The starting design is a 68-residue minibinder of four helices, set against an aminoglycoside phosphotransferase domain-containing protein from Actinomycetes.

Target sequence: MEEFAGGTTTVVRIGSTVRRPVRAWSEATQWLLGRLAAAGVRGVPRRHGVDAQGREVLDFLPGEAGTDPVPEQARRDSALVSAAGLLRRVHDATAHLPDKAGHRWQLPAVEPVEVVCHGDFAPYNCVFDRGVTTGVFDFDAAHPGPRCWDLAHALYRFTPLSTVDSPPPAEQARRARLFLDSYGRSRDERQDVVDALGPRLASLVDFMHASAAAGDENFARHIAAGHADLYRRDIAHLTAHHELWARVVVG

Starting design: GPLSEAEIREQILVLRQASAIDHFDQFELVRLLARARGPAPREEARRVLERVAERDPKAAAIAEKLLR

Modelled complex:
């Protein structure tokens, strides 16, 4: 262990594992990781209990991070297809479990409850290797909800469906359809995901403003930086292209 | 000696998976690395580290060491 100014430095990575602080929702996320392990889902952290200092011990997922600027490998169709498959496996591991809502999640359930949503399935929570999405981490935002809610956020981030640093609308539609086909959605099920896009982004804007109003300076800073305005512009973008989504994404 | 940009990105990923920083902090730190020339980017990095320190002083100390 190394010392930092003002105290003993705690090494957060040892070998193939990382240490995380225990949170009020850690029982829920540990339950979820246990279910993913029991279902044989690869590309998620395994839990390894609690260390002598009271921290959760999880696998470290190696690979390239999908944060901005998003690496070229994370923008390939192969990364999109593998991300869809990973999200499907995460969802299926909890699809019919009766006790999803019986845990203390950080975020409230969204009706109807079908699965446990990752809650923030996005390139910046994934690792990539040779054009493949090989893993997803950070289940702190997980909550019970419908598949389409989580798919809407994933499409927004992975396609991406933004107006910034994004492909043209026709390519967005092609990639969104590819993601949903790879996840495994029928025409009616794809319509449900498209219908969820606007409300899902609006929920993010609402959450940012509510958090800032409650005194969270981090969200206040992000609002001042224009992030809520970007999401509103992206909602308008999604709305303006509804015919394209109906034709290409839903089909 | 100074770490390469790739080595720093990997260490930031470790901090992210350890929940020592959130993805907004990760985004800010990686953006600052891409622009790290002269004192203005370093002052922005210091401000990010101060925000992280308000939430978790141990995480901020780790991140500060990585950005030196």
């Amino acid at each position: 262990m190394e010392e930092f100014a003002g105290g003993t430095t705690t090494v957060v990575r040892i070998g193939s594992t990382v240490r995380r602080p225990v949170r009020a929702w850690s029982e829920a996320t540990q339950w979820l990781l246990g279910r993913l392990a029991a279902a044989g889902v690869r590309g998620v952290p395994r839990r390894h209990g609690v260390d002598a200092q009271g921290r959760e011990v999880l696998d470290f997922l190696p690979g390239e991070a999908g944060t901005d600027p998003v690496p070229e490998q994370a923008r390939r169709d192969s990364a999109l297809v593998s991300a869809a498959g990973l999200l499907r496996r995460v969802h299926d591991a909890t699809a019919h479990l009766p006790d999803k809502a019986g845990h203390r999640w950080q975020l409230p359930a969204v009706e109807p409850v079908e699965v446990v949503c990752h809650g923030d399935f996005a390139p910046y929570n994934c690792v990539f290797d040779r054009g493949v999405t090989t893993g997803v981490f950070d289940f702190d935002a997980a909550h019970p909800g419908p598949r389409c809610w989580d798919l809407a956020h994933a499409l927004y981030r992975f396609t991406p469906l933004s107006t910034v640093d994004s492909p043209p609308p026709a390519e967005q539609a092609r990639r969104a359809r590819l993601f949903l086909d790879s996840y495994g959605r029928s025409r009616d099920e794809r319509q449900d995901v498209v219908d969820a896009l606007g409300p899902r982004l609006a929920s993010l804007v609402d959450f940012m403003h509510a958090s800032a109003a409650a005194g969270d300076e981090n969200f206040a800073r992000h609002i001042a930086a224009g992030h809520a305005d970007l999401y509103r512009r992206d909602i308008a973008h999604l709305t303006a292209h509804h015919e394209l989504w109906a034709r290409v994404v839903v089909g | 000696g100074p770490l390469s940009e790739a080595e720093i990105r990997e260490q930031i990923l470790v901090l992210r998976q350890a929940s020592a920083i959130d993805h907004f902090d990760q985004f800010e730190l990686v953006r600052l690395l891409a622009r790290a020339r002269g004192p203005a980017p370093r002052e922005e990095a210091r401000r990010v580290l101060e925000r992280v320190a308000e939430r978790d002083p141990k995480a901020a100390a780790i991140a500060e060491k990585l950005l030196r």

Helix 1 lays Leu13, Val14 and Gln17 on a hydrophobic patch around target Phe60 and Phe137, while its Glu10 and Arg16 form salt bridges with target Arg13 and Asp138, respectively. Helix 2 meets target Thr67, Asp68, Tyr124 and His222, and helices 3 and 4 reach target Arg221 and Phe4.

All structures and binding outcomes come from a model's assessment of each variant, with nothing measured. Each mutant alters the working design, meaning the best binder so far.

## Mutant 1

Problem: What follows from changing Gln26 to Leu in helix 2?

Solution: Predicted binding is essentially unchanged. Glutamine rests against target Thr67, whereas leucine finds no lasting partner, so that contact seems to contribute little. Gln26 stays.

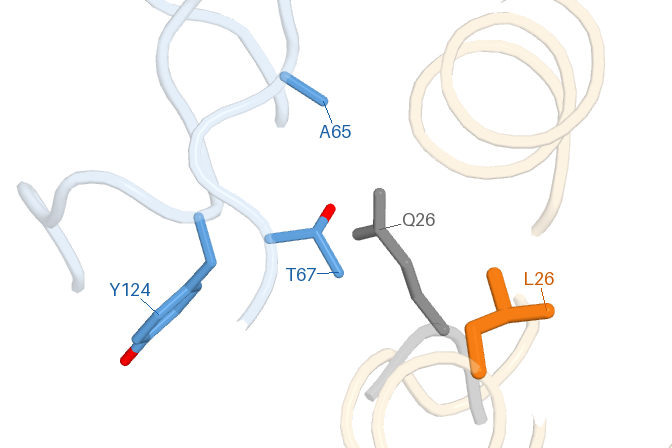
Gln26 to Leu near target Ala65, Thr67 and Tyr124, with the old side chain gray, the new one orange and target residues blue. Throughout, dashed lines are the polar contacts of just the one model drawn; the text goes by what most predictions agree on, which may be fewer bonds.

## Mutant 2

Problem: How does the binder fare with Gln17 to Lys and Phe24 to Glu?

Solution: Predicted binding is greatly reduced, and the mutant cannot be placed reliably. Gln17 had fitted against target Phe60, Leu61 and Phe137 and hydrogen-bonded to the Leu61 backbone, while Phe24 in helix 2 lay against target His222. Charges may suit these packing sites poorly, but the two effects cannot be separated.

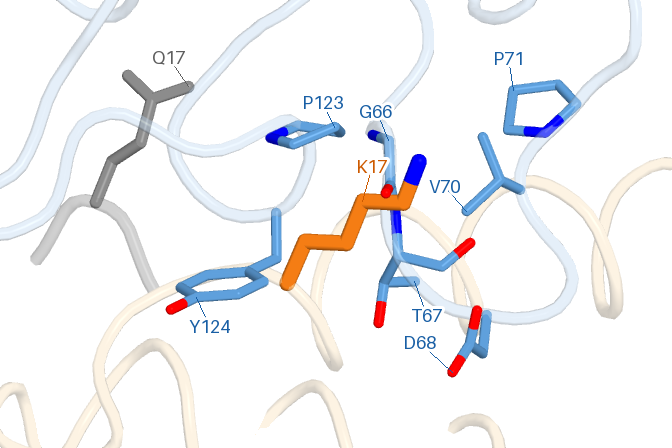
Gln17 to Lys, laid onto the earlier pose, with target residues including Thr67, Asp68 and Tyr124.

## Mutant 3

Problem: What is the joint effect of Ser19 to Asp, Phe27 to Asp and Lys58 to Glu?

Solution: Predicted binding is improved, and all three enter the working design. In the loop after helix 1, Asp19 keeps serine's contact with target Arg20 and adds salt bridges to Arg20 and Arg23, despite the nearby target Asp140. In helix 2, Asp27 lies against target Asp68 as phenylalanine did, now hydrogen-bonding to its backbone despite their like charges. In helix 4, Lys58 had grazed target Thr10, and Glu58 has no steady partner in this prediction.

The binder also shifts, pairing its Arg31 with target Asp68. The new salt bridges plausibly help, though no single change can take the credit.

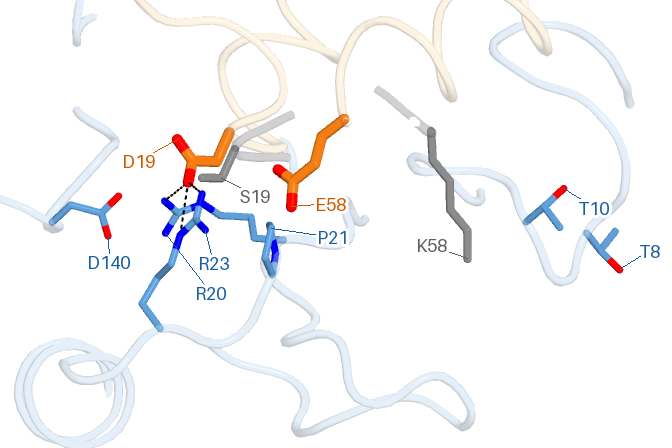
Ser19 to Asp and Lys58 to Glu, with target Thr10, Arg20, Arg23 and Asp140.

## Mutant 4

Problem: What does Leu66 to Ala do in helix 4?

Solution: It leaves predicted binding about the same. Neither side chain holds a contact with the target, and although binder Arg51 now meets target Arg221, both are positive. The change is not kept.

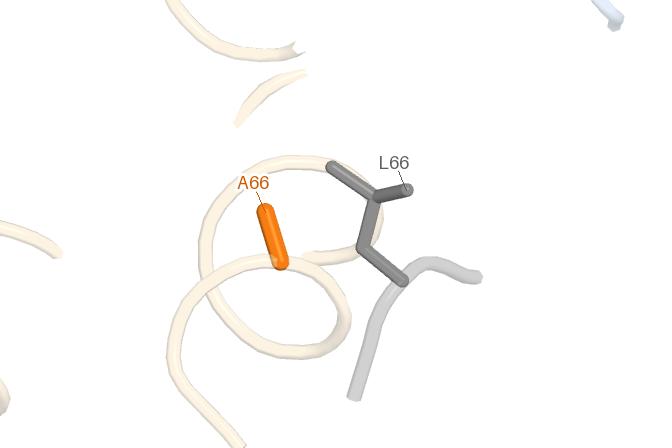
Leu66 to Ala, with the old binder laid onto the new pose and no target residue close enough to draw.

## Mutant 5

Problem: How does Asp27 to Tyr affect the design?

Solution: Predicted binding is improved, so Tyr27 is carried forward. Tyrosine still lies against target Asp68, without aspartate's backbone hydrogen bond or its negative charge. Relief of repulsion may contribute, but the explanation is uncertain, since the binder also shifts, losing its Arg31 salt bridge and helix 1 contacts with target Phe4.

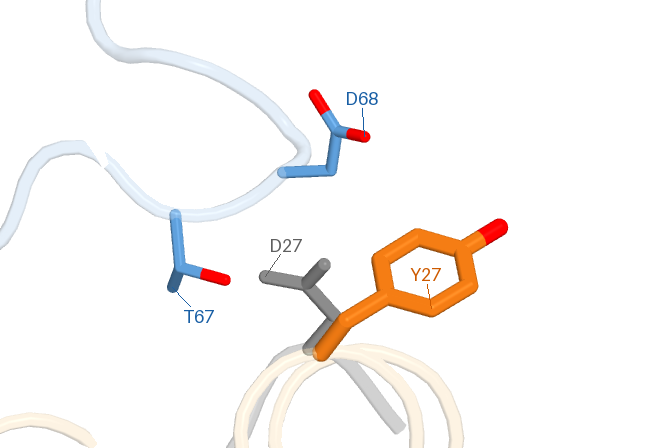
Asp27 to Tyr beside target Thr67 and Asp68.

## Mutant 6

Problem: What comes of Gln17 to Leu in helix 1?

Solution: Predicted binding is sharply reduced, with no dependable placement. Leucine might seem suited to target Phe60 and Phe137, but it cannot reproduce glutamine's hydrogen bond to the target Leu61 backbone. That bond probably helps position the helix.

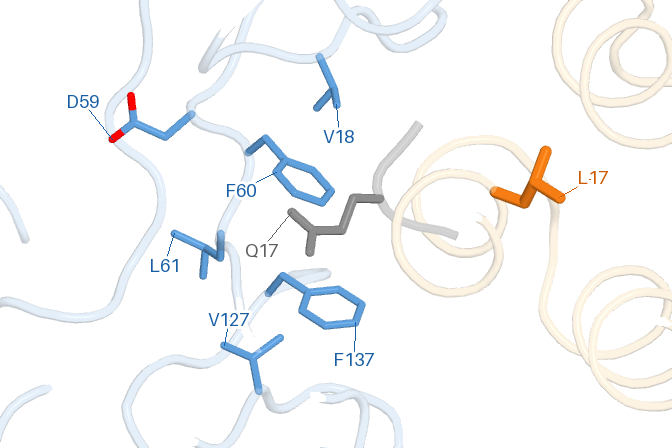
Gln17 to Leu, laid onto the earlier pose, among target Phe60, Leu61 and Phe137.

## Mutant 7

Problem: Suppose the change is Glu58 to Leu. What happens?

Solution: A large reduction in predicted binding follows. In the working design, Glu58 now touches target Thr10 and forms a salt bridge with target Arg55. Leucine meets target Val11 instead, and binder Asp22 loses its hydrogen bond to target His222. A bulky hydrophobic group may seat poorly here and disturb other contacts.

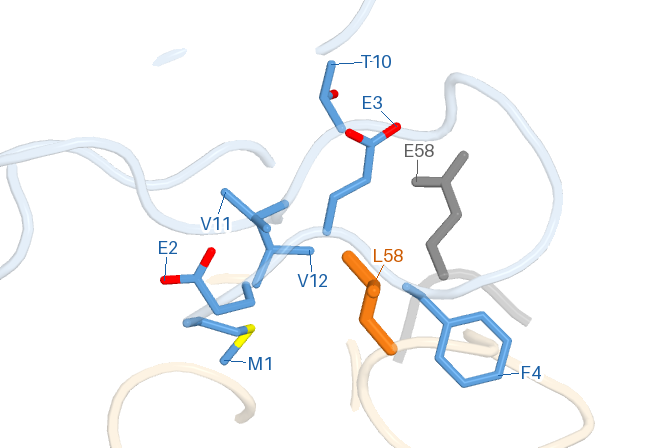
Glu58 to Leu near target Phe4, Thr10 and Val11, with the old binder laid onto the new pose.

## Mutant 8

Problem: What results from Asp22 to Ala, Pro57 to Gly and Ala61 to Gly?

Solution: Together they greatly reduce predicted binding, despite extra packing by binder Phe24. Loop residue 22 gives up its hydrogen bond to target His222 and only brushes target Asn218. Position 57 has no steady partner either way, and position 61 loses a faint touch on target Thr10. The missing bond could be responsible, as could glycines loosening helix 4.

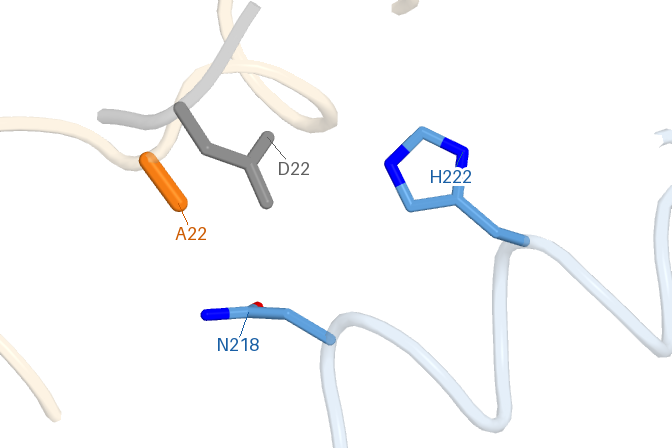
Asp22 to Ala beside target Asn218 and His222.

## Mutant 9

Problem: How does Leu13 to Ile compare with the working design?

Solution: Predicted binding is roughly unchanged. Both isomers cover target Phe60 and Phe137, with isoleucine exchanging target Val127 for Ala65. Binder Arg9 gains a hydrogen bond to the target Pro69 backbone, while binder Glu10 loses its salt bridge. The patch appears to accept either shape, and Leu13 stays.

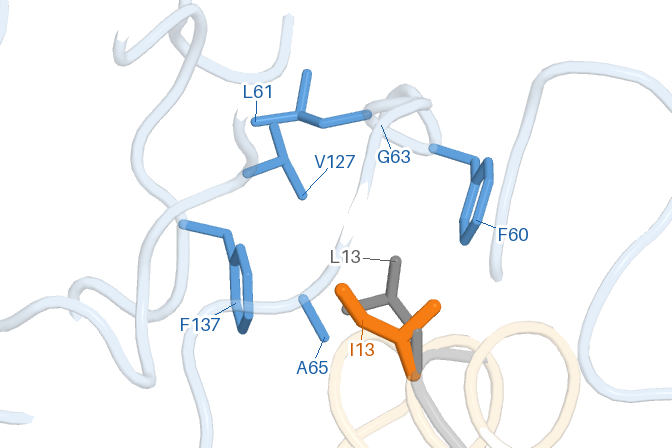
Leu13 to Ile among target Phe60, Ala65, Val127 and Phe137.

## Mutant 10

Problem: What is the effect of Asp22 to Leu?

Solution: Predicted binding is strongly reduced. Leucine cannot keep the hydrogen bond to target His222 and, like alanine, merely skims target Asn218. Made alone, this change suggests that the loop benefits from a polar group for which hydrophobic bulk is no substitute.

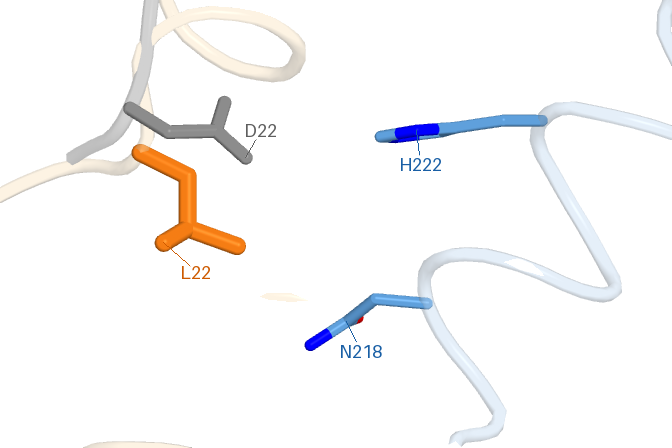
Asp22 to Leu beside target Asn218 and His222.

## Mutant 11

Problem: Where does Ile62 to Glu, in helix 4, leave the design?

Solution: Predicted binding is reduced. Isoleucine lightly touches target Val12, and glutamate holds no contact. The binder shifts, losing its Asp22 hydrogen bond, its Glu58 salt bridge and its Val30 contact with target Thr67. Ile62 may therefore matter through how it supports the binder's seating.

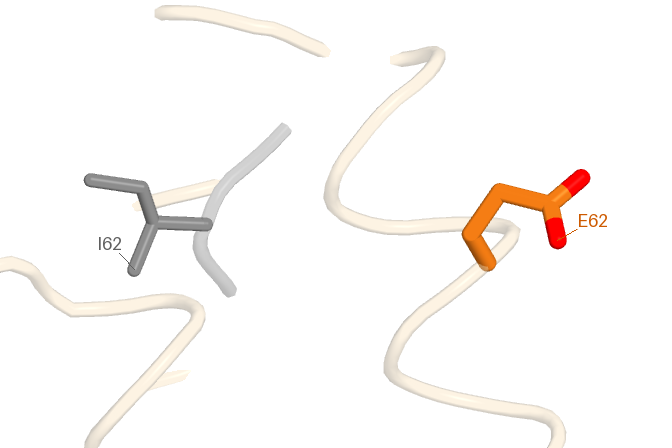
Ile62 to Glu, with the old binder laid onto the new pose and no target residue near enough to show.

## Mutant 12

Problem: What does Glu10 to Tyr do in helix 1?

Solution: It greatly reduces predicted binding, and no convincing bound arrangement emerges. Neutral tyrosine cannot replace the salt bridge to target Arg13. Yet mutant 9 loses that bridge at little cost, so the ring's bulk may also be at fault.

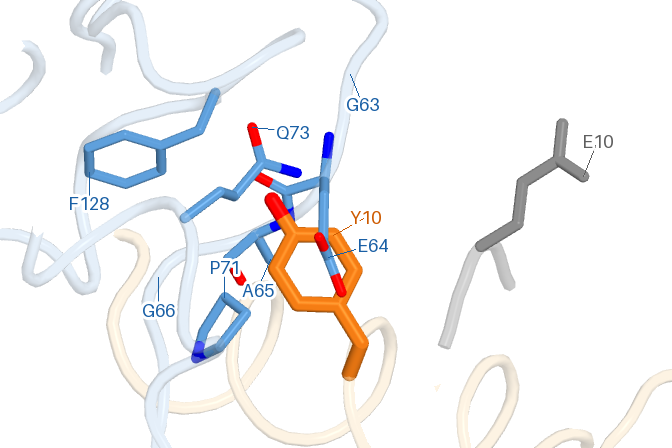
Glu10 to Tyr, laid onto the earlier pose, with target residues including Glu64, Ala65 and Phe128.

## Mutant 13

Problem: How do Gln17 to Asp, Pro57 to Ser and Glu58 to Gln fare together?

Solution: Predicted binding is heavily reduced, leaving the binder's position uncertain. Aspartate is shorter than Gln17 and lacks its amide, so it may miss the target Leu61 backbone. Gln58 also lacks the charge that paired with target Arg55, while Pro57 had no steady contact to lose. Mutant 6 makes position 17 a suspect, but this combination does not isolate it.

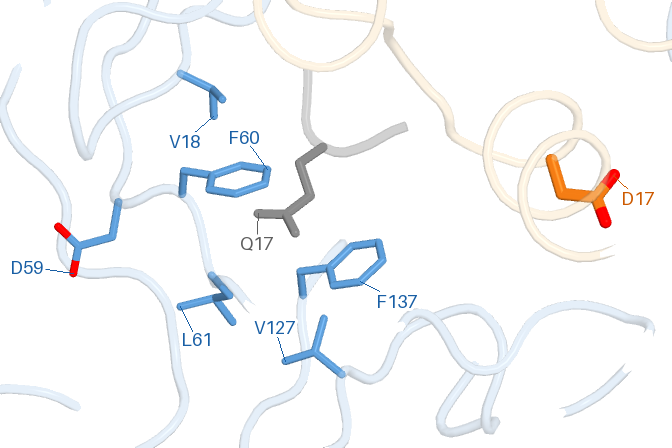
Gln17 to Asp, laid onto the earlier pose, among target Phe60, Leu61 and Phe137.

## Mutant 14

Problem: What follows from Ala53 to Val in helix 3?

Solution: Predicted binding is improved, and Val53 joins the working design. Alanine makes no lasting contact, whereas valine reaches target Phe4. Hydrophobic packing on that ring probably outweighs the loss of binder Val30's contact with target Thr67.

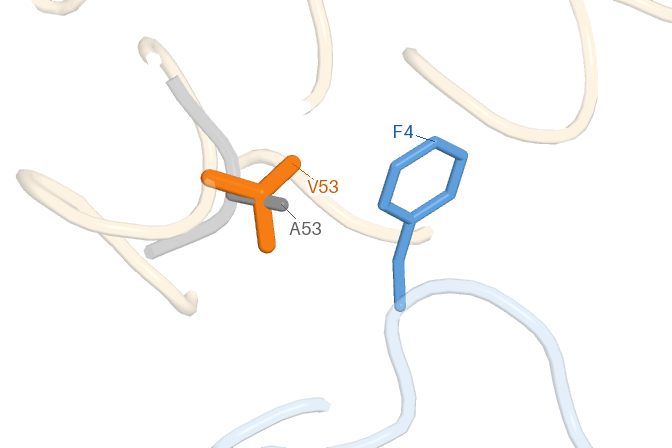
Ala53 to Val beside target Phe4.

## Mutant 15

Problem: What happens with Arg9 to Leu, Arg51 to Gln and Glu64 to Asn?

Solution: Predicted binding is much reduced, and the model settles on no trustworthy placement. Beforehand, binder Arg9 grazes target Thr67, binder Arg51 lies against the similarly charged target Arg221, and binder Glu64 touches target Phe4. These modest contacts do not explain so large a loss.

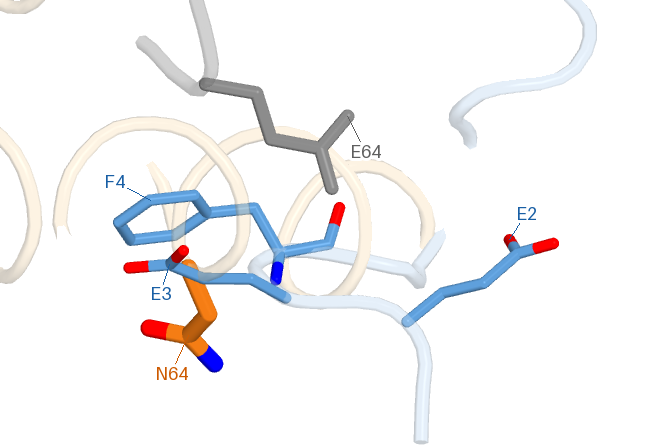
Glu64 to Asn, laid onto the earlier pose, near target Glu2, Glu3 and Phe4.

## Mutant 16

Problem: What is the combined effect of Glu10 to Asp, Gln17 to Glu and Gln26 to Ala?

Solution: The reduction in predicted binding is large, with no reliable complex to inspect. Asp10 has less reach toward target Arg13, Glu17 puts a charge where an amide bonded to the target Leu61 backbone, and Ala26 shortens the side chain that met target Thr67. Position 17 is again a plausible cause, though the others may share the blame.

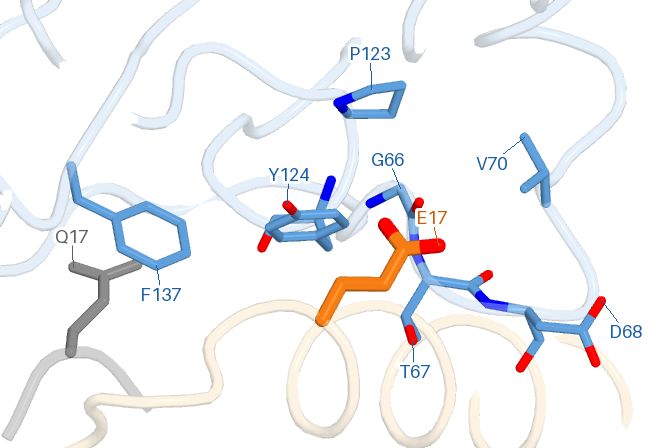
Gln17 to Glu, laid onto the earlier pose, with target residues including Thr67, Tyr124 and Phe137.

## Mutant 17

Problem: How does the design respond to Phe24 to Met with Ala60 to Arg?

Solution: Predicted binding holds about level, and neither change is kept. Met24 retains phenylalanine's contact with target His222 but not His227. Arg60 loses alanine's contact with target Phe4, as binder Val53 and Ala63 lose theirs, while binder Arg16 gains packing against target Asp138. The contacts do not show why these losses cost so little.

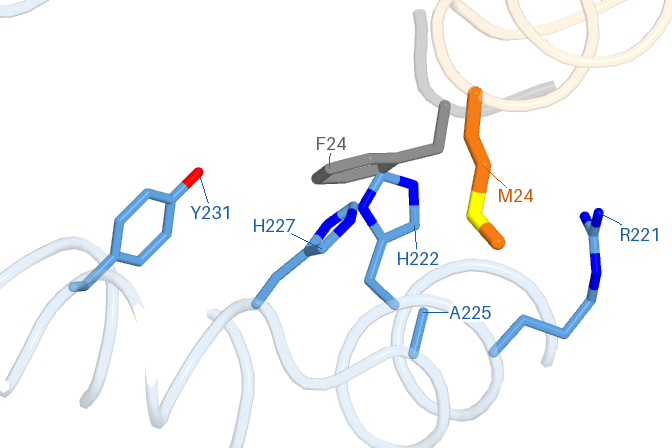
Phe24 to Met near target His222, His227 and Tyr231.

## Mutant 18

Problem: What comes of Tyr27 to Asp together with Glu58 to Ala?

Solution: Predicted binding is improved, and both are kept. Asp27 regains the hydrogen bond to the target Asp68 backbone, along with the like-charge pairing. Ala58 keeps target Thr10 but leaves Arg55. Elsewhere, binder Arg16 gains packing on target Asp138, and binder Asp22 loses a hydrogen bond to target Asn218. Since tyrosine outdoes aspartate in mutant 5, the gain may come from Ala58 or depend on the combination.

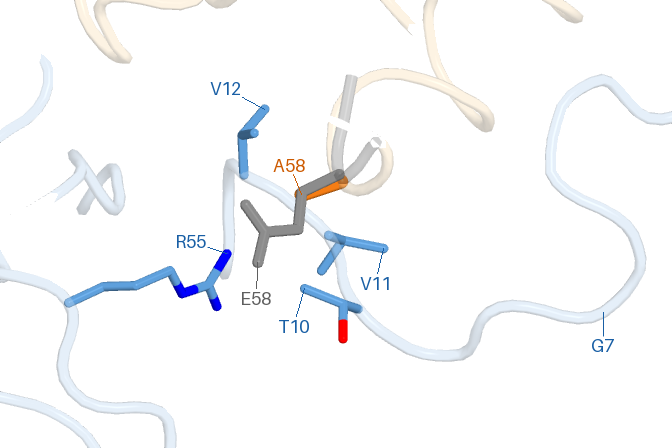
Glu58 to Ala near target Thr10, Val11 and Arg55.

## What the target wants

Mutant 18 is the best design overall, with predicted binding greatly improved over the start. It carries Ser19 to Asp, Phe27 to Asp, Ala53 to Val and Lys58 to Ala, and its interface is modelled with confidence.

Final design: GPLSEAEIREQILVLRQADAIDHFDQDELVRLLARARGPAPREEARRVLERVVERDPAAAAIAEKLLR

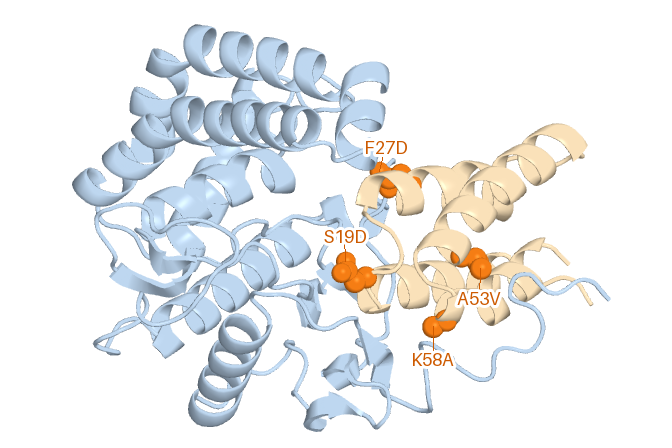
The whole final complex, with the target pale blue, the binder pale orange and side chains that differ from the start as orange spheres.

The predictions favor a binder anchored by helix 1 on target Phe60 and Phe137, with leucine or isoleucine at position 13 and Gln17 hydrogen-bonding to the target Leu61 backbone. Around this patch, binder Glu10, Arg16 and Asp19 meet opposite charges, although Arg16 is never varied and Asp19 is never tested alone. The predictions also favor binder Asp22 facing target His222 and binder Val53 against target Phe4.

Binder position 27 takes tyrosine or aspartate depending on context, and position 58 takes alanine or glutamate, while positions 24, 26 and 66 allow some latitude. The changes to avoid, by these predictions, are replacing Gln17, putting tyrosine at 10, putting leucine at 22 or 58, and putting glutamate at 62.